Engineer: The target is a DUF982 domain-containing protein from Rhizobium, possibly just one domain of it: MLRVKRDSFGGPAGNAVPSLGEIGGRVFVLEAVATTALTRLLRHCAADGQTEHIEALRRAIERKCREANLPEAQIAAASEYAQELFKDAMERAGKTPVIGQ

The starting binder is an antibody Fv: VH: QVQLQHSGGGLEQPGGSLRISCAASGFPIGDYTMSWVRQAPGKGLQWVSTIRVVGGRKHYADSVRGRFTVSRDTSKNMVYLQMNSLRVEDTALYYCVKYYLGKSFWGQGTLVTVSS VL: DIQMTQSPATLSVSPGETVTLSCRASQSVYNEYAWYRHKAGQAPMILVSGASGQGSGAPARFSGSGYGTEFTLTITSLQSEDFAVYYCLQNLFSPYTFGQGTKVEVK

Predicted starting complex, target first:
Amino acid sequence: MLRVKRDSFGGPAGNAVPSLGEIGGRVFVLEAVATTALTRLLRHCAADGQTEHIEALRRAIERKCREANLPEAQIAAASEYAQELFKDAMERAGKTPVIGQ
Amino acid sequence: QVQLQHSGGGLEQPGGSLRISCAASGFPIGDYTMSWVRQAPGKGLQWVSTIRVVGGRKHYADSVRGRFTVSRDTSKNMVYLQMNSLRVEDTALYYCVKYYLGKSFWGQGTLVTVSS
Amino acid sequence: DIQMTQSPATLSVSPGETVTLSCRASQSVYNEYAWYRHKAGQAPMILVSGASGQGSGAPARFSGSGYGTEFTLTITSLQSEDFAVYYCLQNLFSPYTFGQGTKVEVK
């Protein structure tokens, strides 16, 4: 998905910097953890609480990207990817009845 | 440059099947959400199907669920819409759409006509 | 399913005028909405994406506003290509849904 070349960290490819395959595996796991956790969080919120959490996450991501001095194009791409994660979680949460809310 | 080339449209009978295709160039199709949108003659735009990048999930409009299947072949950089059990109301110009960063890229569309 | 209700259905205006189109979602879609312009014989063109921090690439005369259930598209200084049909879309909850369209026609 969002595959980032790691050669810029200055080490020889492989030992000091994760391979592209290793990065891909880490992204897959982080994606699964993030979407699962967010889906479960949203299922325990009313609609206005869901909005607050999503807005807070979006702002935090943009802030962190800027603190890391990412170029504007990369911040935009990261923000779009984050929105895809949010949409997946919000849709899954909306398809499961909220119990005891 | 982003380009989306359609193929596979044509005339079919009700109950028939057709596969329409969208060949992408300028980007790897597996990294982006891709959608099919159609417009029947004299009607508005109707979203048909989406294959999302996150989770690989496939989504369908109620009117086509169970009859249409969206898929992609990342090795050929293609998106497909398999249309089964066609109905007259499926007659439309079908567009393949890439959405990214607030921009959308549309192909020229392919016409599917279902009539007896 | 989320209904997107556009108003007005038709708007008769002169070139150079400023217009505002409205769209209402039947439940909150946060900022996951878009506006499209569609001229007959052409592919639709995205004008506004609520979720994007970057512009859509559309001309500056187009601006969008809204969050939750109420959205507007403002078109300043209408040009000849702006006499077309406009659609709002929610793209958060499947099935994604377009509004029924607003036709902007020359007076």

What is the site like?

Analyst: It is mostly helical, taking in Phe28 to Thr35, Ala47 to Thr51, and a charge-rich stretch from Ala76 to Lys95. The starting antibody has no reliable placement on it. Binder residues are marked HC or LC for the heavy or light chain, numbered sequentially along each, and unmarked residues are the target's. All structures and outcomes here are model predictions, so experiments could show something different.

Engineer: The first step pairs HC L101V, in CDR-H3, with LC F93Y, in CDR-L3. Neither old residue has contacts we can trust. What happens?

Analyst: The modelled interaction gets weaker, so the start remains the baseline, our best design so far. The variant also lacks a reliable placement, leaving no contacts to explain the result.

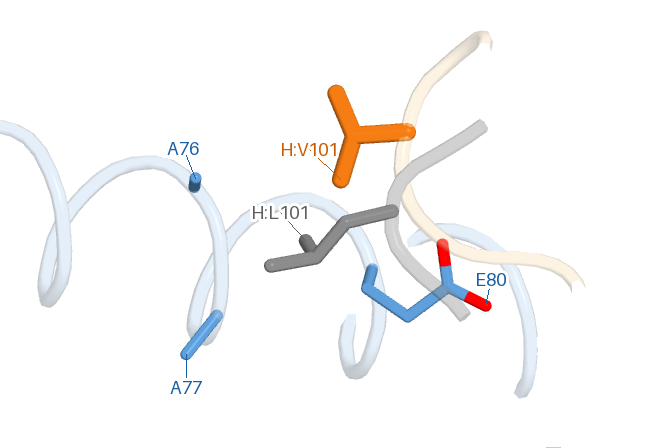
HC L101V near Ala76, Ala77 and Glu80, with the old side chain gray, the new one orange and target residues blue. The close-ups each come from a single predicted structure, whose polar contacts are dashed; a bond that most other predictions lack is treated as absent in the text.

Engineer: What about LC Y30R in CDR-L1, where the tyrosine has no established partner?

Analyst: It weakens the modelled interaction. A flexible cation replaces an aromatic ring, but with neither design dependably docked, the cause is unclear.

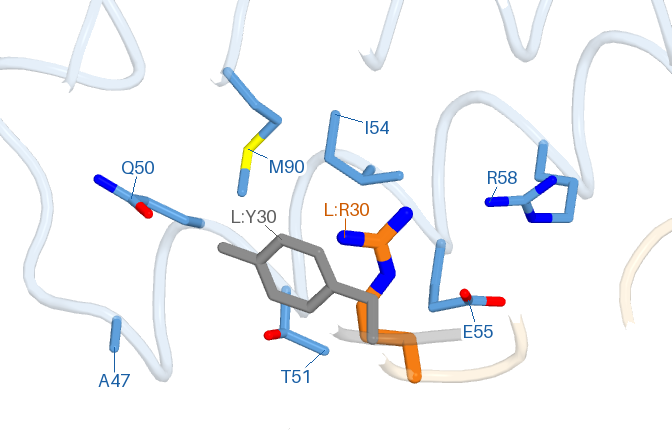
LC Y30R with target residues including Gln50, Thr51, Glu55 and Arg58.

Engineer: Next come LC E32Q, A51V and S94T, one in each light-chain loop, again with no known contacts. How do they fare?

Analyst: The modelled interaction gets stronger, and all three enter the baseline. A credible pose appears, with LC Gln32 against Met90, LC Val51 grazing Gln83 and LC Thr94 grazing Glu91. Removing a negative charge may help on this acidic helix, but the credit belongs to the group.

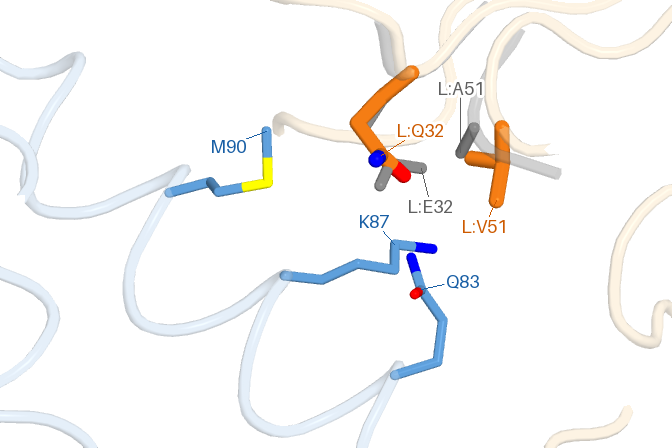
LC E32Q and A51V with Gln83, Lys87 and Met90.

Engineer: HC Tyr99, in CDR-H3, only brushes Glu80. What does HC Y99L do?

Analyst: The modelled interaction weakens, and the pose becomes uncertain. So small a contact hardly explains that; perhaps the ring supports the loop's shape.

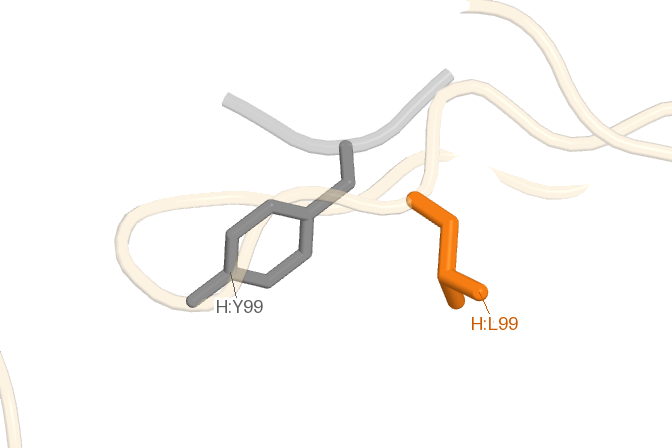
HC Y99L, with no target residue close enough to be drawn.

Engineer: Take HC D31K, V53N and Y100R together. HC Asp31 rests against Ala77, HC Val53 against Tyr81 and Glu84, and HC Tyr100 against Ala76 and Glu80.

Analyst: That gives a weaker modelled interaction and no dependable pose. Positive charges might seem suited to nearby glutamates, but losing the valine and tyrosine packing may cost more than they offer.

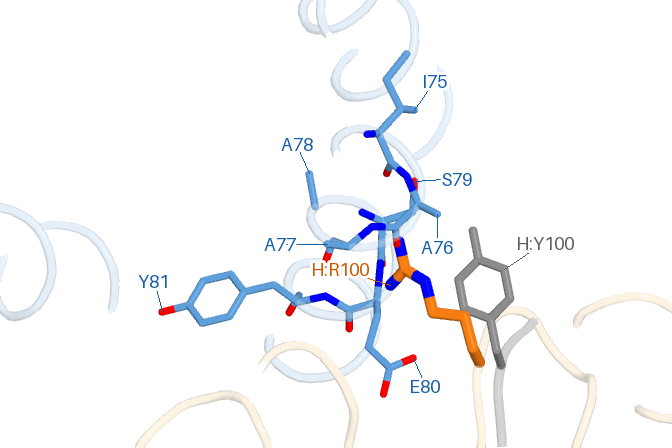
HC Y100R beside the target stretch from Ile75 to Tyr81.

Engineer: In CDR-L3, LC Leu92 lies against Lys87, Met90 and Glu91, while LC Tyr96 skims Lys87. What comes of LC L92Y with Y96R?

Analyst: The modelled interaction gets much weaker, and the docking turns unreliable. Tyrosine may be too bulky for the leucine's space, and arginine could repel Lys87. Either might be responsible.

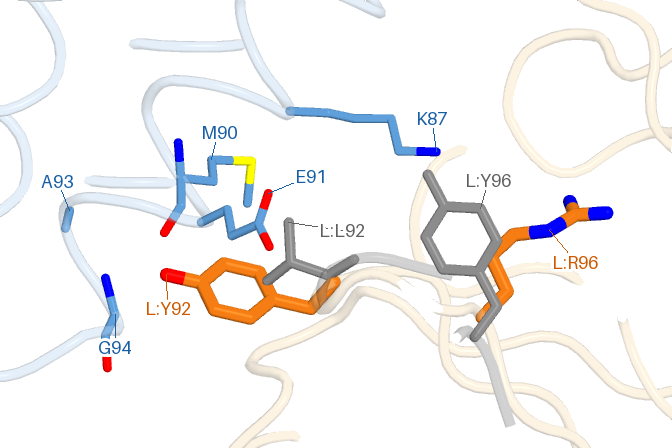
LC L92Y and Y96R with Lys87, Met90, Glu91 and Gly94.

Engineer: And HC T33Y with LC Y96F? HC Thr33, in CDR-H1, hydrogen-bonds to Glu80 and Glu84, also making a backbone bond with Glu80. LC Tyr96 has its light touch on Lys87.

Analyst: The pair greatly weakens the modelled interaction, leaving no trustworthy pose. A large ring probably cannot reproduce threonine's short-range bonds, though the lost LC hydroxyl may also count.

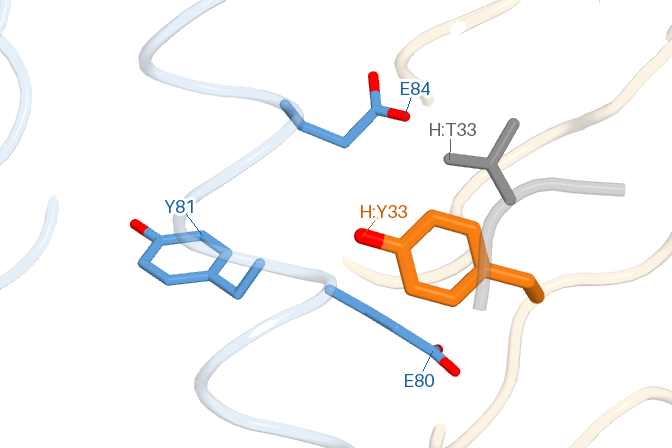
HC T33Y with Glu80, Tyr81 and Glu84.

Engineer: Now HC Y100S with LC Q32M and L92A. The old residues meet Ala76 and Glu80, Met90, and the Lys87, Met90 and Glu91 patch, respectively.

Analyst: The modelled interaction is far weaker, and the antibody has no clear placement. Serine and alanine plausibly strip packing surface from both chains at once, while methionine gives up a polar amide.

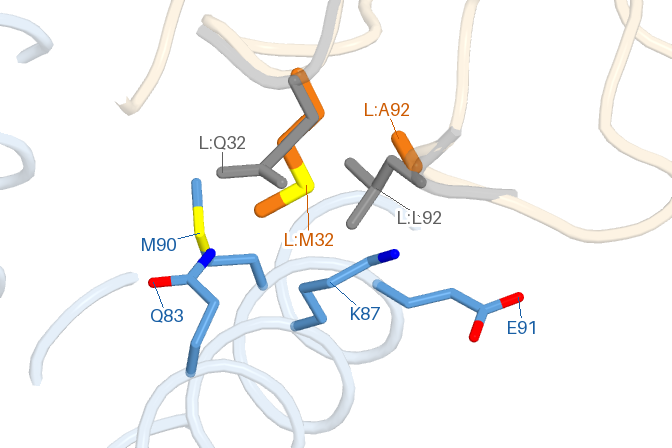
LC Q32M and L92A with Gln83, Lys87, Met90 and Glu91.

Engineer: LC Asn31, in CDR-L1, just reaches Met90. What about LC N31R alone?

Analyst: It makes the modelled interaction weaker and the pose doubtful. A long, charged side chain may sit poorly by methionine, but the faint original contact offers little explanation.

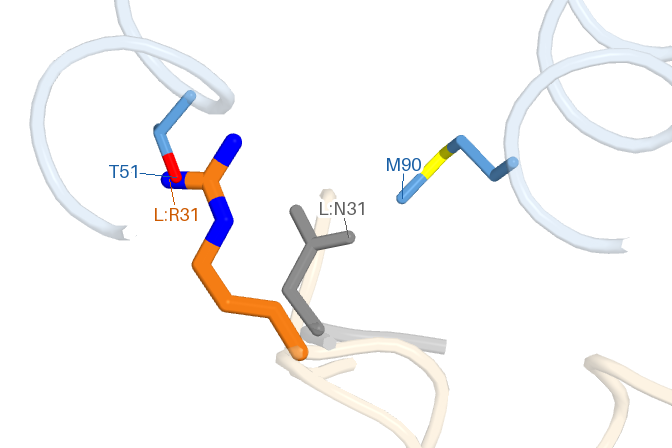
LC N31R with Thr51 and Met90.

Engineer: Suppose HC T33N comes with LC Q32D, changing the threonine bonded to Glu80 and Glu84 and the glutamine against Met90.

Analyst: Then the modelled interaction weakens sharply, with no settled pose. Asparagine can donate hydrogen bonds, but its geometry differs from threonine's. Aspartate also restores a negative charge where the start has glutamate, which may be unwelcome.

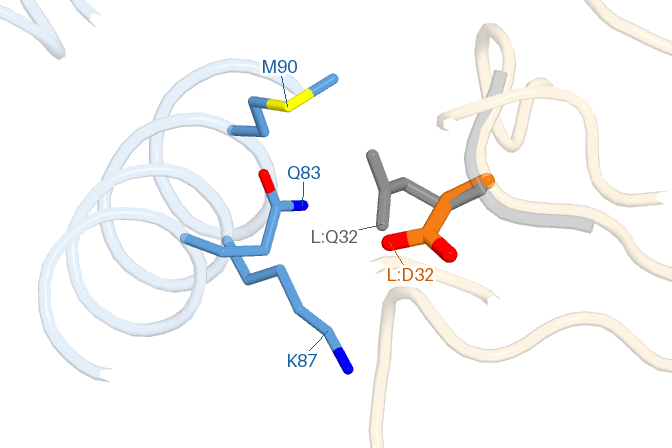
LC Q32D with Gln83, Lys87 and Met90.

Engineer: How about HC D31V and T33R, at the Ala77 contact and the bonds to Glu80 and Glu84?

Analyst: A much weaker modelled interaction results, without a credible pose. Arginine complements glutamate in charge, yet may be too long for this close approach. The valine's share can't be separated.

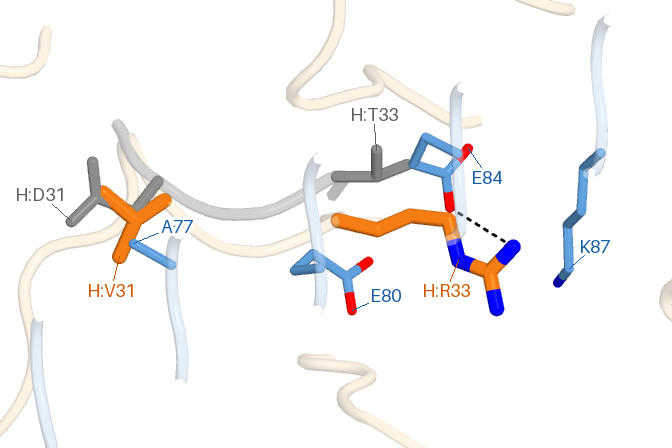
HC T33R and D31V with Ala77, Glu80, Glu84 and Lys87.

Engineer: HC Gly55, in CDR-H2, has no consistent contact with the target. What does HC G55L do?

Analyst: The modelled interaction gets much stronger, and this becomes the baseline. HC Leu55 nestles against Phe28, Glu31 and Ala32, with a backbone hydrogen bond to Glu31. It likely covers a largely nonpolar patch that glycine leaves bare.

The pose shifts too. HC Arg52 gains a salt bridge to Glu91, HC Val54 meets Glu31, and HC Arg57 meets Asp88. CDR-H1 gives some ground: HC Asp31 leaves Ala77, HC Tyr32 leaves Glu80, and HC Thr33 loses its backbone bond with Glu80.

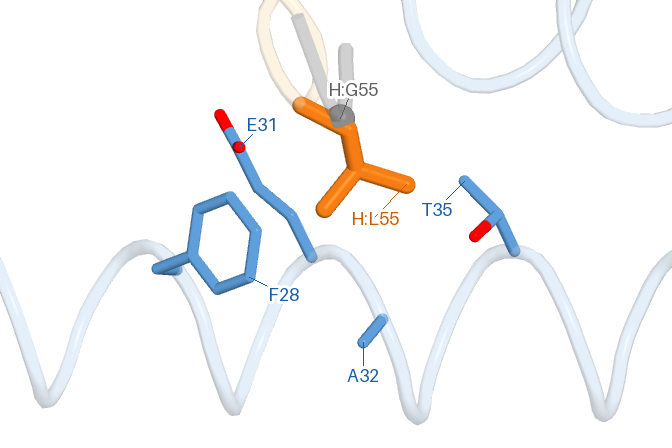
HC G55L with Phe28, Glu31, Ala32 and Thr35.

Engineer: Consider HC L55I with LC Y96P. The leucine has those contacts with Phe28, Glu31 and Ala32, and the tyrosine grazes Lys87 and Glu91.

Analyst: Together they leave the modelled interaction far weaker and the docking uncertain. Isoleucine branches nearer the backbone and may fit differently, while proline could distort CDR-L3. This doesn't show that isoleucine alone would fail.

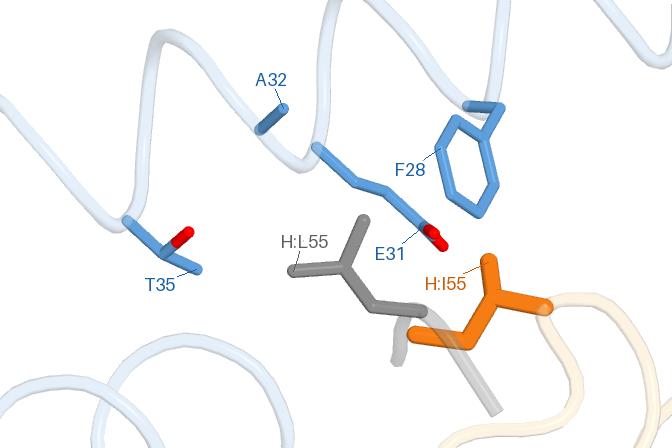
HC L55I with Phe28, Glu31, Ala32 and Thr35.

Engineer: Next is HC V54L with LC Y30V and F93Y. HC Val54 sits among Glu31, Glu84, Leu85 and Asp88. LC Tyr30 brushes Ala47 and Thr51, and LC Phe93 covers Met90 and Glu91.

Analyst: The modelled interaction gets much weaker. HC Leu54 keeps the same partners, LC Val30 meets Thr51 and Glu55, and LC Tyr93 hydrogen-bonds to Gln50 while staying on Met90. However, HC Leu55 loses Ala32 and its backbone bond to Glu31, HC Arg52 loses its Glu91 salt bridge, and HC Arg65 comes near the like-charged Lys95. The larger residue at HC 54 may nudge its neighbour off the patch, a cost the new contacts apparently don't repay.

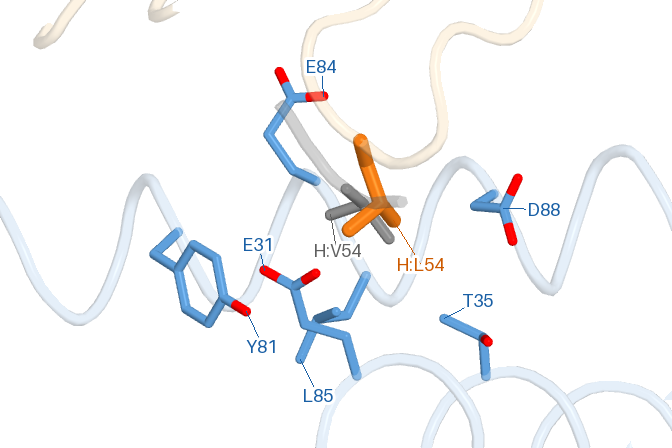
HC V54L with Glu31, Tyr81, Glu84, Leu85 and Asp88.

Engineer: What of HC R52F and L101S with LC P95I? HC Arg52 forms salt bridges with Glu84 and Glu91 and bonds to the Glu84 backbone, though it lies near positive Lys87. HC Leu101 contacts Ala76 and Glu80, and LC Pro95 skims Lys95.

Analyst: They weaken the modelled interaction greatly, and no reliable pose remains. Phenylalanine cannot replace arginine's charge pairing, a likely cost. Less packing at HC 101 and a looser CDR-L3 could add to it.

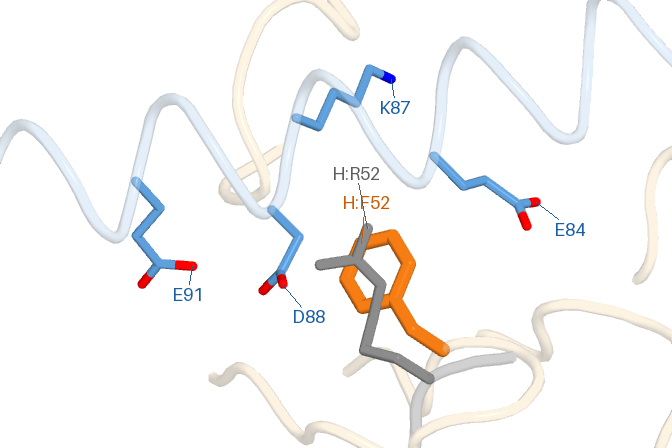
HC R52F with Glu84, Lys87, Asp88 and Glu91.

Engineer: And HC T33S and Y100M with LC F93V? Here HC Thr33 hydrogen-bonds to Glu84, HC Tyr100 leans on Glu80, and LC Phe93 lies over Met90 and Glu91.

Analyst: The modelled interaction comes out weaker. HC Ser33 keeps the Glu84 bond and HC Met100 stays on Glu80, but LC Val93 reaches only Glu91. HC Leu101 also loses Ala76, and LC Thr94 loses a backbone bond with Lys95. Removing both aromatic rings may thin the packing.

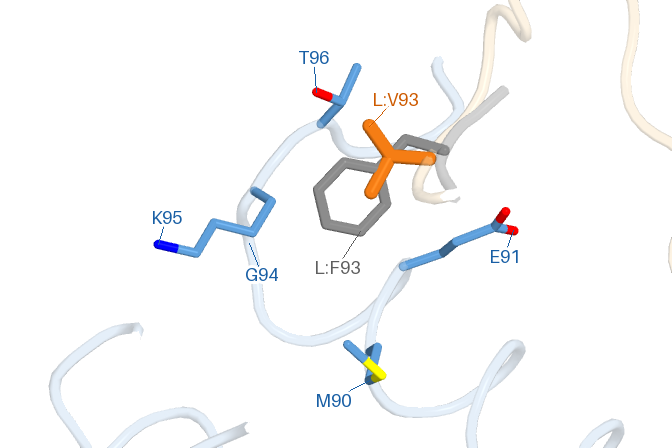
LC F93V with Met90, Glu91, Gly94 and Lys95.

Engineer: What happens with HC Y32H and LC N91D? HC Tyr32 now has no regular target partner, and LC Asn91, in CDR-L3, makes a backbone hydrogen bond with Lys87.

Analyst: The modelled interaction strengthens, and both changes are kept. LC Asp91 retains that bond and adds a salt bridge to Lys87. That seems the likelier cause, since HC His32 still has no lasting contact, but neither change is tested alone. HC Val53 gains contact with Tyr81, HC Leu101 a backbone bond with Glu80, and LC Gln32 a hydrogen bond to Gln83. Meanwhile HC Arg52 loses its Glu91 salt bridge and LC Phe93 leaves Met90.

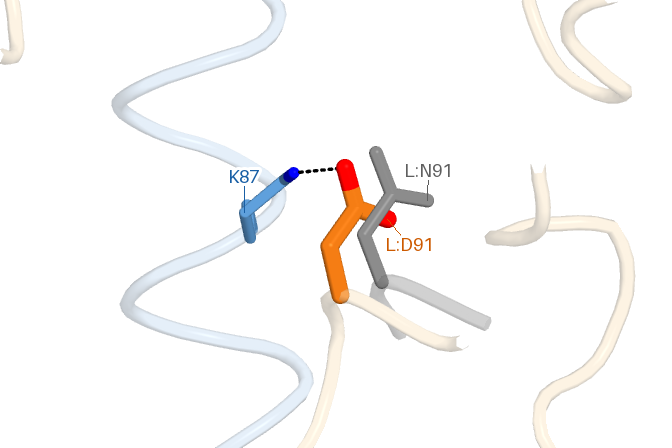
LC N91D with Lys87.

Engineer: Which design is best overall?

Analyst: The one carrying HC Y32H and G55L with LC E32Q, A51V, N91D and S94T: VH: QVQLQHSGGGLEQPGGSLRISCAASGFPIGDHTMSWVRQAPGKGLQWVSTIRVVLGRKHYADSVRGRFTVSRDTSKNMVYLQMNSLRVEDTALYYCVKYYLGKSFWGQGTLVTVSS VL: DIQMTQSPATLSVSPGETVTLSCRASQSVYNQYAWYRHKAGQAPMILVSGVSGQGSGAPARFSGSGYGTEFTLTITSLQSEDFAVYYCLQDLFTPYTFGQGTKVEVK

Its modelled interaction is much stronger than the start's, though the predicted interface is only moderately certain.

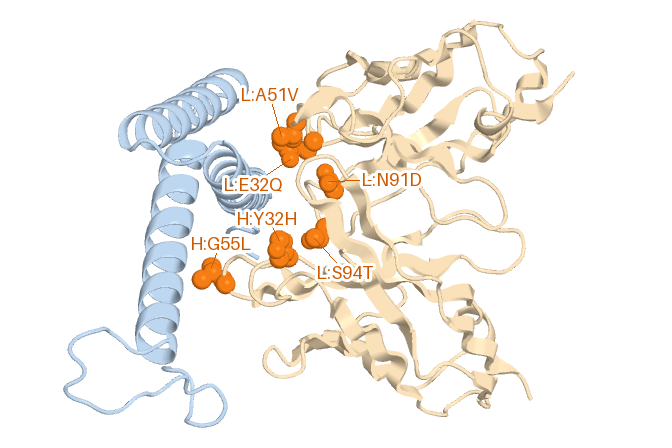
The whole final complex, with the target pale blue, the binder pale orange and side chains that differ from the start as orange spheres.

Engineer: So what does this target want from a binder?

Analyst: On the heavy chain, the predictions favor leucine at HC 55 against Phe28 and Ala32, the clearest gain from a single change. Beside it, compact valines at HC 53 and 54 cover Tyr81 and Leu85. A small hydroxyl at HC 33 and arginine at HC 52 engage Glu84, while HC Arg57 pairs with Asp88. HC Tyr100 and Leu101 supply bulk around Glu80.

On the light chain, they favor aspartate at LC 91 for Lys87 and a neutral amide at LC 32 for Gln83. LC Tyr30, Leu92 and Phe93 provide packing along Met90 and Glu91, and LC Thr94 hydrogen-bonds to Glu91.

They disfavor bulk at HC 33 or 54, shrinking the packing residues, replacing HC Tyr99 or LC Tyr96, and adding positive charge merely because the target is acidic. Most of those warnings come from grouped changes, so they are less certain for any one position.